Q: What is the target, and where does the binder sit?

A: It is a nucleotidyltransferase domain-containing protein from Gammaproteobacteria. The site is a helix mixing hydrophobic residues with lysines, plus the preceding loop and neighbouring strands.

Q: The target sequence is: MAGLERLADVYGFGSYFKGESNFNDIDILIVQNSNSFKSCKVAISLKKNLLARVDKVSVTMLSKSEESEVNFIEKASAKHLSPYNGKNLCEIIAAIEDISSVCK

The starting 91-residue minibinder is: MKVLSIEFGFDEEYGVHTITIIVDSKKDGKRKTVMVLLDYDPKTNEVAYTLFPLPEGADPDKYEVEYTPRKAVPLGELLPSILENAERLLN

In silico complex, binder last:
Amino acid sequence: MAGLERLADVYGFGSYFKGESNFNDIDILIVQNSNSFKSCKVAISLKKNLLARVDKVSVTMLSKSEESEVNFIEKASAKHLSPYNGKNLCEIIAAIEDISSVCK
Amino acid sequence: MKVLSIEFGFDEEYGVHTITIIVDSKKDGKRKTVMVLLDYDPKTNEVAYTLFPLPEGADPDKYEVEYTPRKAVPLGELLPSILENAERLLN
Repeated sequence: MAGLERLADVYGFGSYFKGESNFNDIDILIVQNSNSFKSCKVAISLKKNLLARVDKVSVTMLSKSEESEVNFIEKASAKHLSPYNGKNLCEIIAAIEDISSVCK
Repeated sequence: MKVLSIEFGFDEEYGVHTITIIVDSKKDGKRKTVMVLLDYDPKTNEVAYTLFPLPEGADPDKYEVEYTPRKAVPLGELLPSILENAERLLN
């Protein structure tokens, strides 16, 4: 059943996601799917959970409309990591941490 | 505008702190609600917030509004900043 709501999309950018061994931060972009009250709550919640569980993480948040205006994904060469449905935090954390094994 | 109430809240599902502000607007004389979402950053001691003006009877979880840009202020300036921007939003 395709009943899971896509609430946000998570991207990685910066030196960590380019495979550089010498990085200061793990740079994450959260793109909200809308400007709604719920969409903002979801994004803030995801940011707080990533900050609590992933060391050195740095989070930027944009709505889809803001991303369209600034084109951050293209300019930063950001890599899509995972959609966020409100329940798949562990999958997102695994996607972030899996990059270090790929660099080997 | 005349502030009638300020209620602090917490959304347990998402772990997000909120403020609900009810005002009498001087622009049209009607009672209005502004919902505020808070995002505190302990590293900077700043709070980012977004204002959501709600029309009468709107469900905030389903209603899409043009929100104000996120604004970050020092924690001690939070409420004055919110009220100043709410007044500009509502006239």

How certain are the results?

A: All structures and outcomes here are computed predictions, unverified by measurement. Each trial edits the best design so far, called the baseline.

Q: In what direction, if any, do Y63I and V65A move binding?

A: Sharply upward, by prediction. Both loop positions initially just graze the target. Now I63 forms a backbone-to-backbone hydrogen bond with target F37, A65 with target N35, and D61 with target K38. This pairing probably outweighs the contacts lost by binder P60, Y67 and R70, though neither edit can be credited alone. Both enter the baseline.

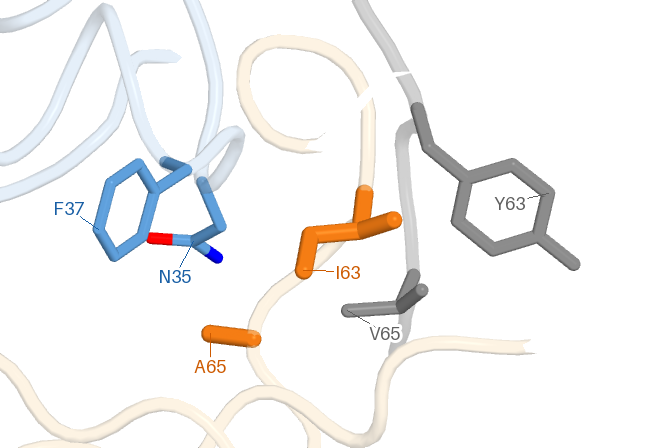
Y63I and V65A beside target N35 and F37, with old side chains gray, new ones orange and target residues blue. Dashes in these pictures mark polar contacts in a single prediction; the description keeps to bonds found in a majority of the models.

Q: Is binding lower or higher after Y14H and G57N?

A: Lower, in the model, so the baseline stands. Loop residue Y14 rests against target K41, V42 and S45, and the smaller histidine loses the S45 packing. That may explain the drop, but G57N, in a loop off the interface, could contribute.

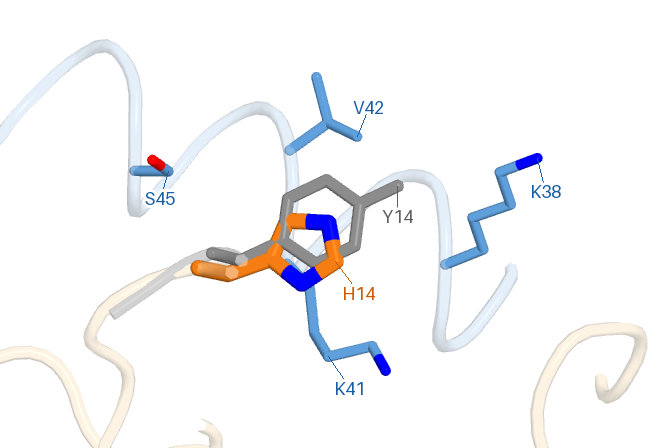
Y14H beside target K38, K41, V42 and S45.

Q: Do G15K and D61L improve binding?

A: No, predicted binding is far worse. Strand position 15 keeps its backbone hydrogen bond to target K48. Leucine at 61, however, gives up the salt bridge to target K41 and the backbone bond to target K38, plausibly the larger cost. Neither edit is kept.

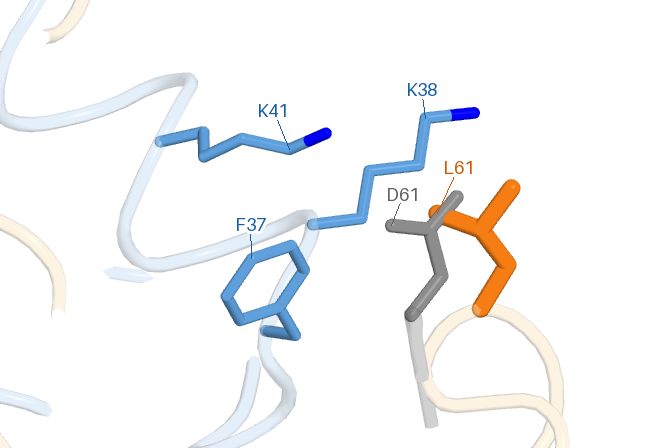
D61L beside target F37, K38 and K41.

Q: Which way, if any, does L38Y move binding?

A: Downward, by prediction, so leucine stays. This third-strand residue only brushes target I44, and tyrosine finds no lasting contact. Binder Y14 also stops packing against target S45, suggesting an indirect effect.

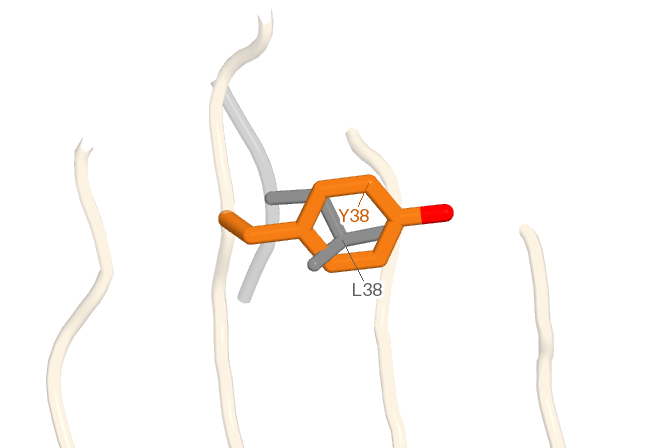
L38Y, with no target residue close enough to be drawn.

Q: Is binding lower or higher after L37R and D61E?

A: Much lower, in the model, and both are discarded. Binder L37, on the third strand, nestles among target F37, C40, K41 and I44, while D61 pairs with target K41. The variant cannot be placed reliably. A charge in that greasy patch may be responsible, though the longer acid at 61 could matter too.

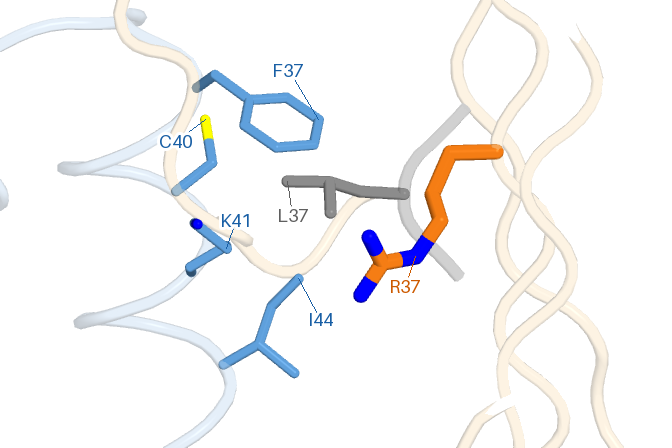
L37R laid onto the baseline pose, beside target F37, C40, K41 and I44.

Q: Does T68N make the binder bind better?

A: Yes, predicted binding goes up, and T68N joins the baseline. This loop threonine has no steady partner, whereas asparagine hydrogen-bonds to target N35. Binder R70 also gains hydrogen bonds to target N35 and the M61 backbone, plus a salt bridge to target E66. That polar network probably explains the gain.

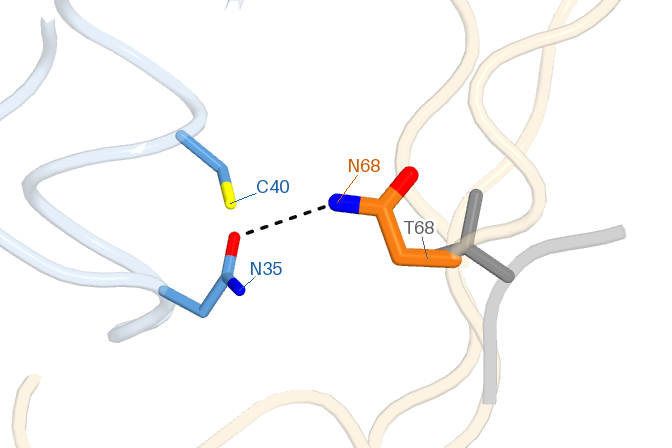
T68N beside target N35 and C40.

Q: In what direction do D39E and R70K move binding?

A: Steeply downward, by prediction, so neither stays. Third-strand D39 pairs with target K47, and loop residue R70 makes the network just described. Both charges are preserved, yet no dependable binding arrangement emerges. Side-chain reach and shape may matter, but this trial cannot divide the blame.

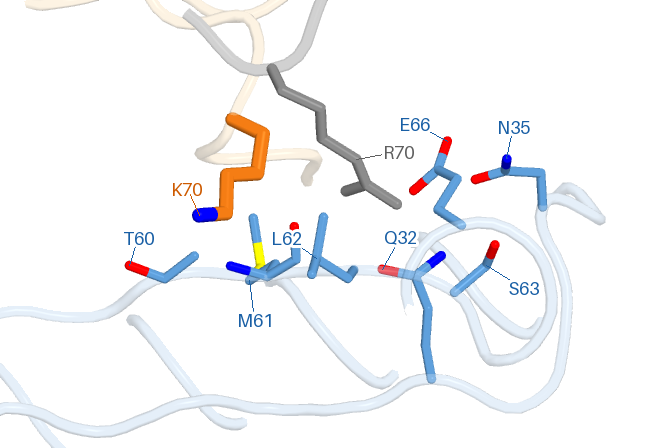
R70K laid onto the baseline pose, near target N35, M61, L62 and E66.

Q: Is binding lower or higher after L37E?

A: Far lower, as modelled, and leucine is retained. Its snug fit against target F37, C40, K41 and I44 gives way to an uncertain placement of the binder. This single edit suggests that the patch resists burying a charge, consistent with the arginine variant.

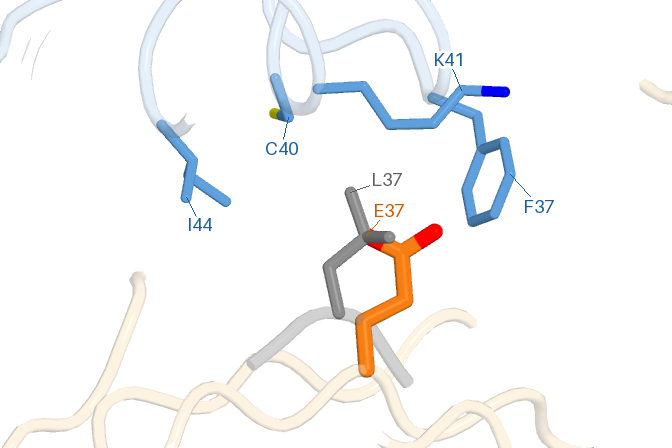
L37E laid onto the baseline pose, beside target F37, C40, K41 and I44.

Q: Does F52I improve binding?

A: No, it is predicted to bind far worse and is dropped. On the fourth strand, F52 covers target S36, F37 and C40, while isoleucine reaches only F37. Hydrophobicity alone seems insufficient without the ring's breadth.

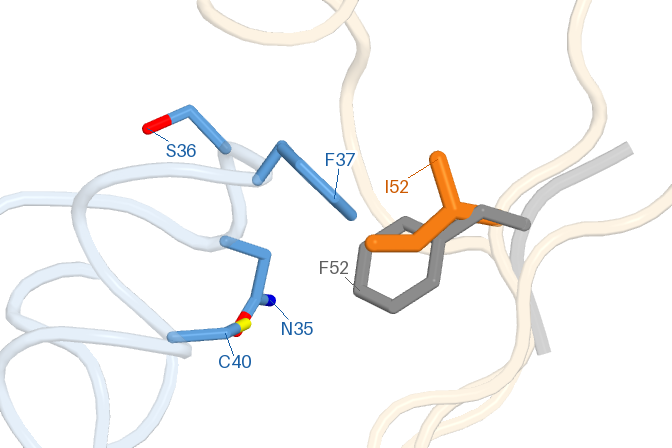
F52I beside target S36, F37 and C40.

Q: Which way does D41F move binding?

A: Downward, in the model, leaving the baseline unchanged. Binder D41, on the third strand, has no stable target contact, and phenylalanine merely skims target K47. Binder D39 loses its packing there, and R70 its bond to the target M61 backbone, so the ring apparently disturbs more than it adds.

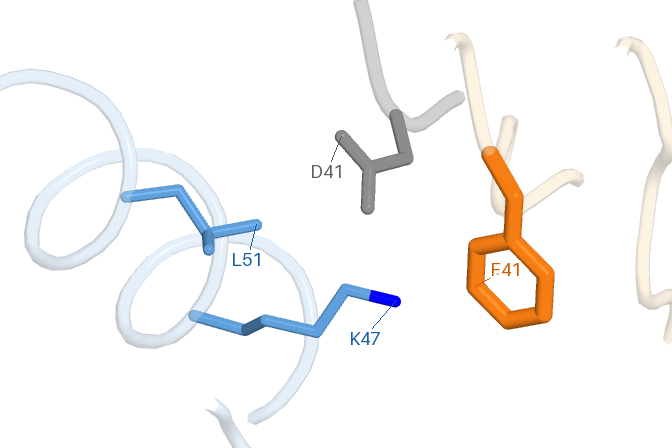
D41F beside target K47 and L51.

Q: Is binding lower or higher after E64P and K71V?

A: Lower, by prediction, and neither is kept. Loop residue E64 lies against target S36 and hydrogen-bonds to its backbone. Proline does neither, and binder A65 and R70 lose their bonds to target N35. Proline may distort the loop, though K71V, which touches no target residue steadily, cannot be excluded.

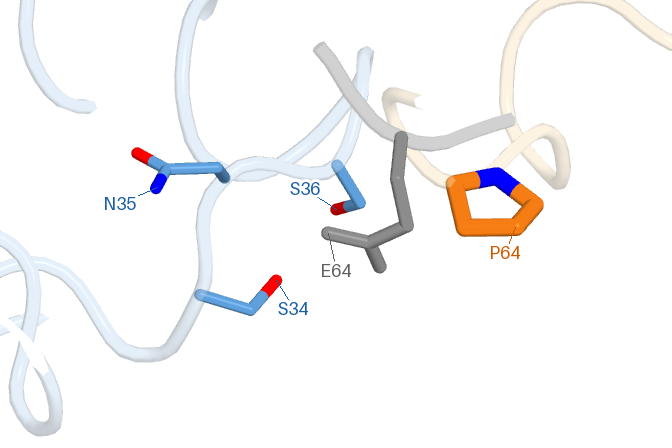
E64P beside target S34, N35 and S36.

Q: Do I63Y and A86I make the binder bind better?

A: No, modelled binding is worse, so the baseline holds. The restored tyrosine keeps the backbone bond to target F37, which therefore does not require isoleucine. Helix position 86 stays off the interface. Binder R70 loses its bond to target M61, but the local contacts do not explain the decline.

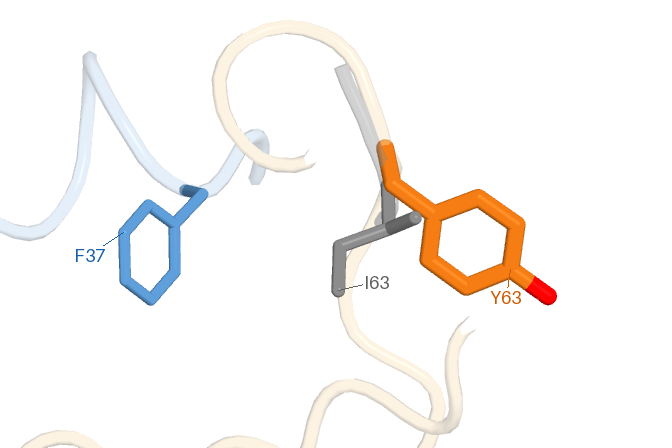
I63Y beside target F37.

Q: In what direction, if any, do D28E and A72P move binding?

A: Upward, by prediction, and both enter the baseline. Neither loop position holds a target contact before or after, so contacts offer no explanation. Proline might stiffen the loop near binder R70, but that is conjecture, and either edit could be responsible.

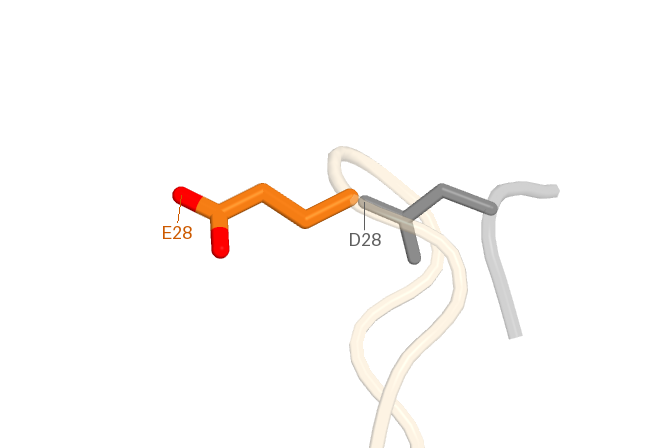
D28E, with no target residue close enough to be drawn.

Q: Is binding lower or higher after Y14I?

A: Much lower, in the model, so tyrosine stays. Isoleucine keeps the packing against target K41 and the backbone hydrogen bond to target S45, but no longer covers V42 or S45. Binder D61 also loses packing against target K38. A branched side chain seems unable to span the helix as the ring does.

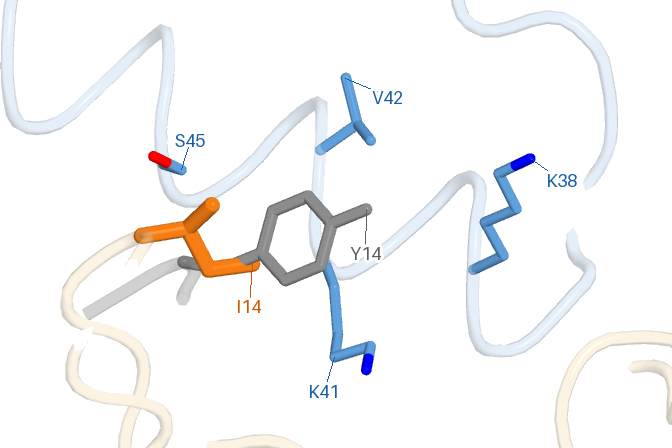
Y14I beside target K38, K41, V42 and S45.

Q: Do Y14A and L38K improve binding?

A: No, predicted binding is far worse, and both are set aside. Alanine loses the packing against target V42 and S45, and binder position 38 its faint touch on target I44. The binder shifts, and its D61 loses the backbone bond to target K38. This fits a need for a large ring at 14, without isolating it.

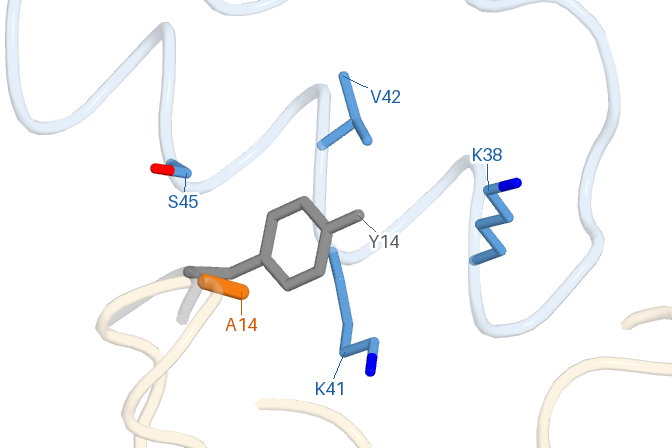
Y14A beside target K38, K41, V42 and S45.

Q: Which way does D39E alone move binding?

A: Downward, as computed, so aspartate remains. Glutamate preserves the salt bridge to target K47 but loses the packing against target I44, suggesting that the shorter acid fits better. The drop is milder than with R70K included, which hints that R70K added harm, although the baselines differ.

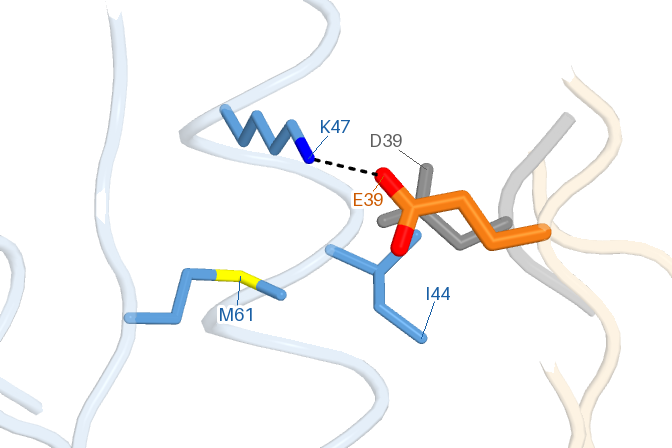
D39E beside target I44, K47 and M61.

Q: Is binding lower or higher after V16D and R70F?

A: Far lower, by prediction, and neither carries forward. Second-strand position 16 trades hydrophobic contact with target I44 for a salt bridge to target K48, while position 70 loses its bridge to target E66. Binder D61 also lets go of target K38. The new charge pair apparently cannot repay these losses.

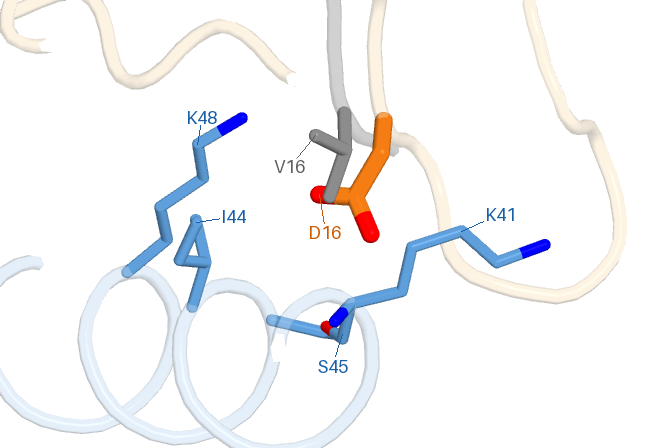
V16D beside target K41, I44, S45 and K48.

Q: Do F52W and A65Y make the binder bind better?

A: No, modelled binding is much worse, so both are dropped. Tryptophan still covers target F37 and C40 and adds S36, but tyrosine only grazes target N35. The backbone bonds from binder positions 61, 63 and 65 all disappear. Extra bulk at either position may pry the loop away.

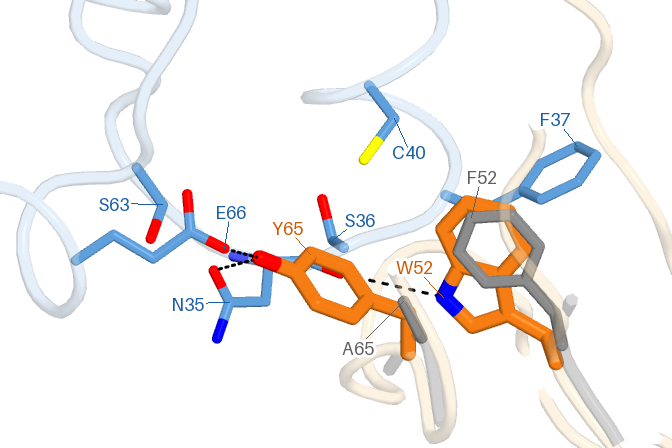
F52W and A65Y near target N35, S36, F37 and C40.

Q: In what direction do M35Q and E64R move binding?

A: Sharply downward, by prediction, and the baseline stands. Third-strand position 35 still touches target F37. Arginine at 64 swaps bonds to the target N35 and S36 backbone for a hydrogen bond to N35 and a salt bridge to target E66. Binder D61 and I63 lose their backbone bonds, and D61 its salt bridge, suggesting a displaced loop.

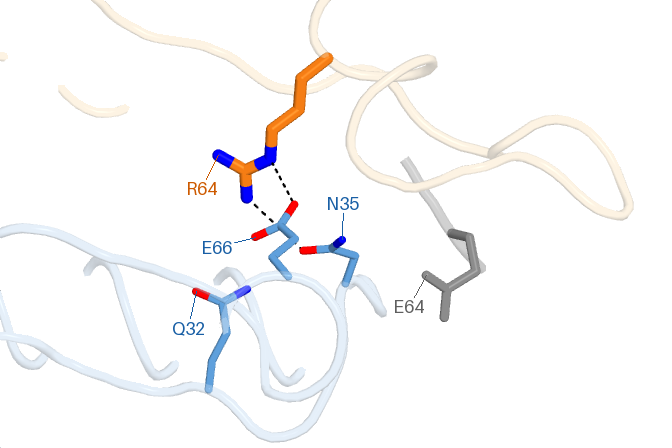
E64R beside target Q32, N35 and E66.

Q: Which design is best overall?

A: The one carrying D28E, Y63I, V65A, T68N and A72P. It is predicted to bind far better than the start, with a confidently modelled interface.

Its sequence is: MKVLSIEFGFDEEYGVHTITIIVDSKKEGKRKTVMVLLDYDPKTNEVAYTLFPLPEGADPDKIEAEYNPRKPVPLGELLPSILENAERLLN

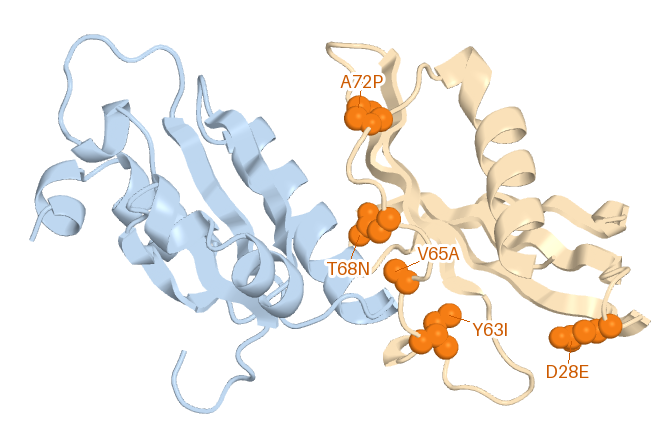
The final complex, with the target pale blue, the binder pale orange and side chains that differ from the start as orange spheres.

Q: What does this target want from a binder?

A: The predictions favor a hydrophobic centre, with binder V16, M35, L37 and F52 covering the patch formed by target F37, C40 and I44, and tyrosine at 14 lying across the helix. Around it they favor complementary charges: binder D11 and D61 for target K41, the short D39 for target K47, and R70 for target E66. They also favor a loop whose backbone at 61, 63 and 65 pairs with target K38, F37 and N35, supported by binder E64 and with asparagine at 68.

They disfavor charge at binder position 37, smaller side chains at 14 or 52, aromatics at 38 or 41, and edit combinations that break the loop's backbone pairing, even when these bring a new salt bridge.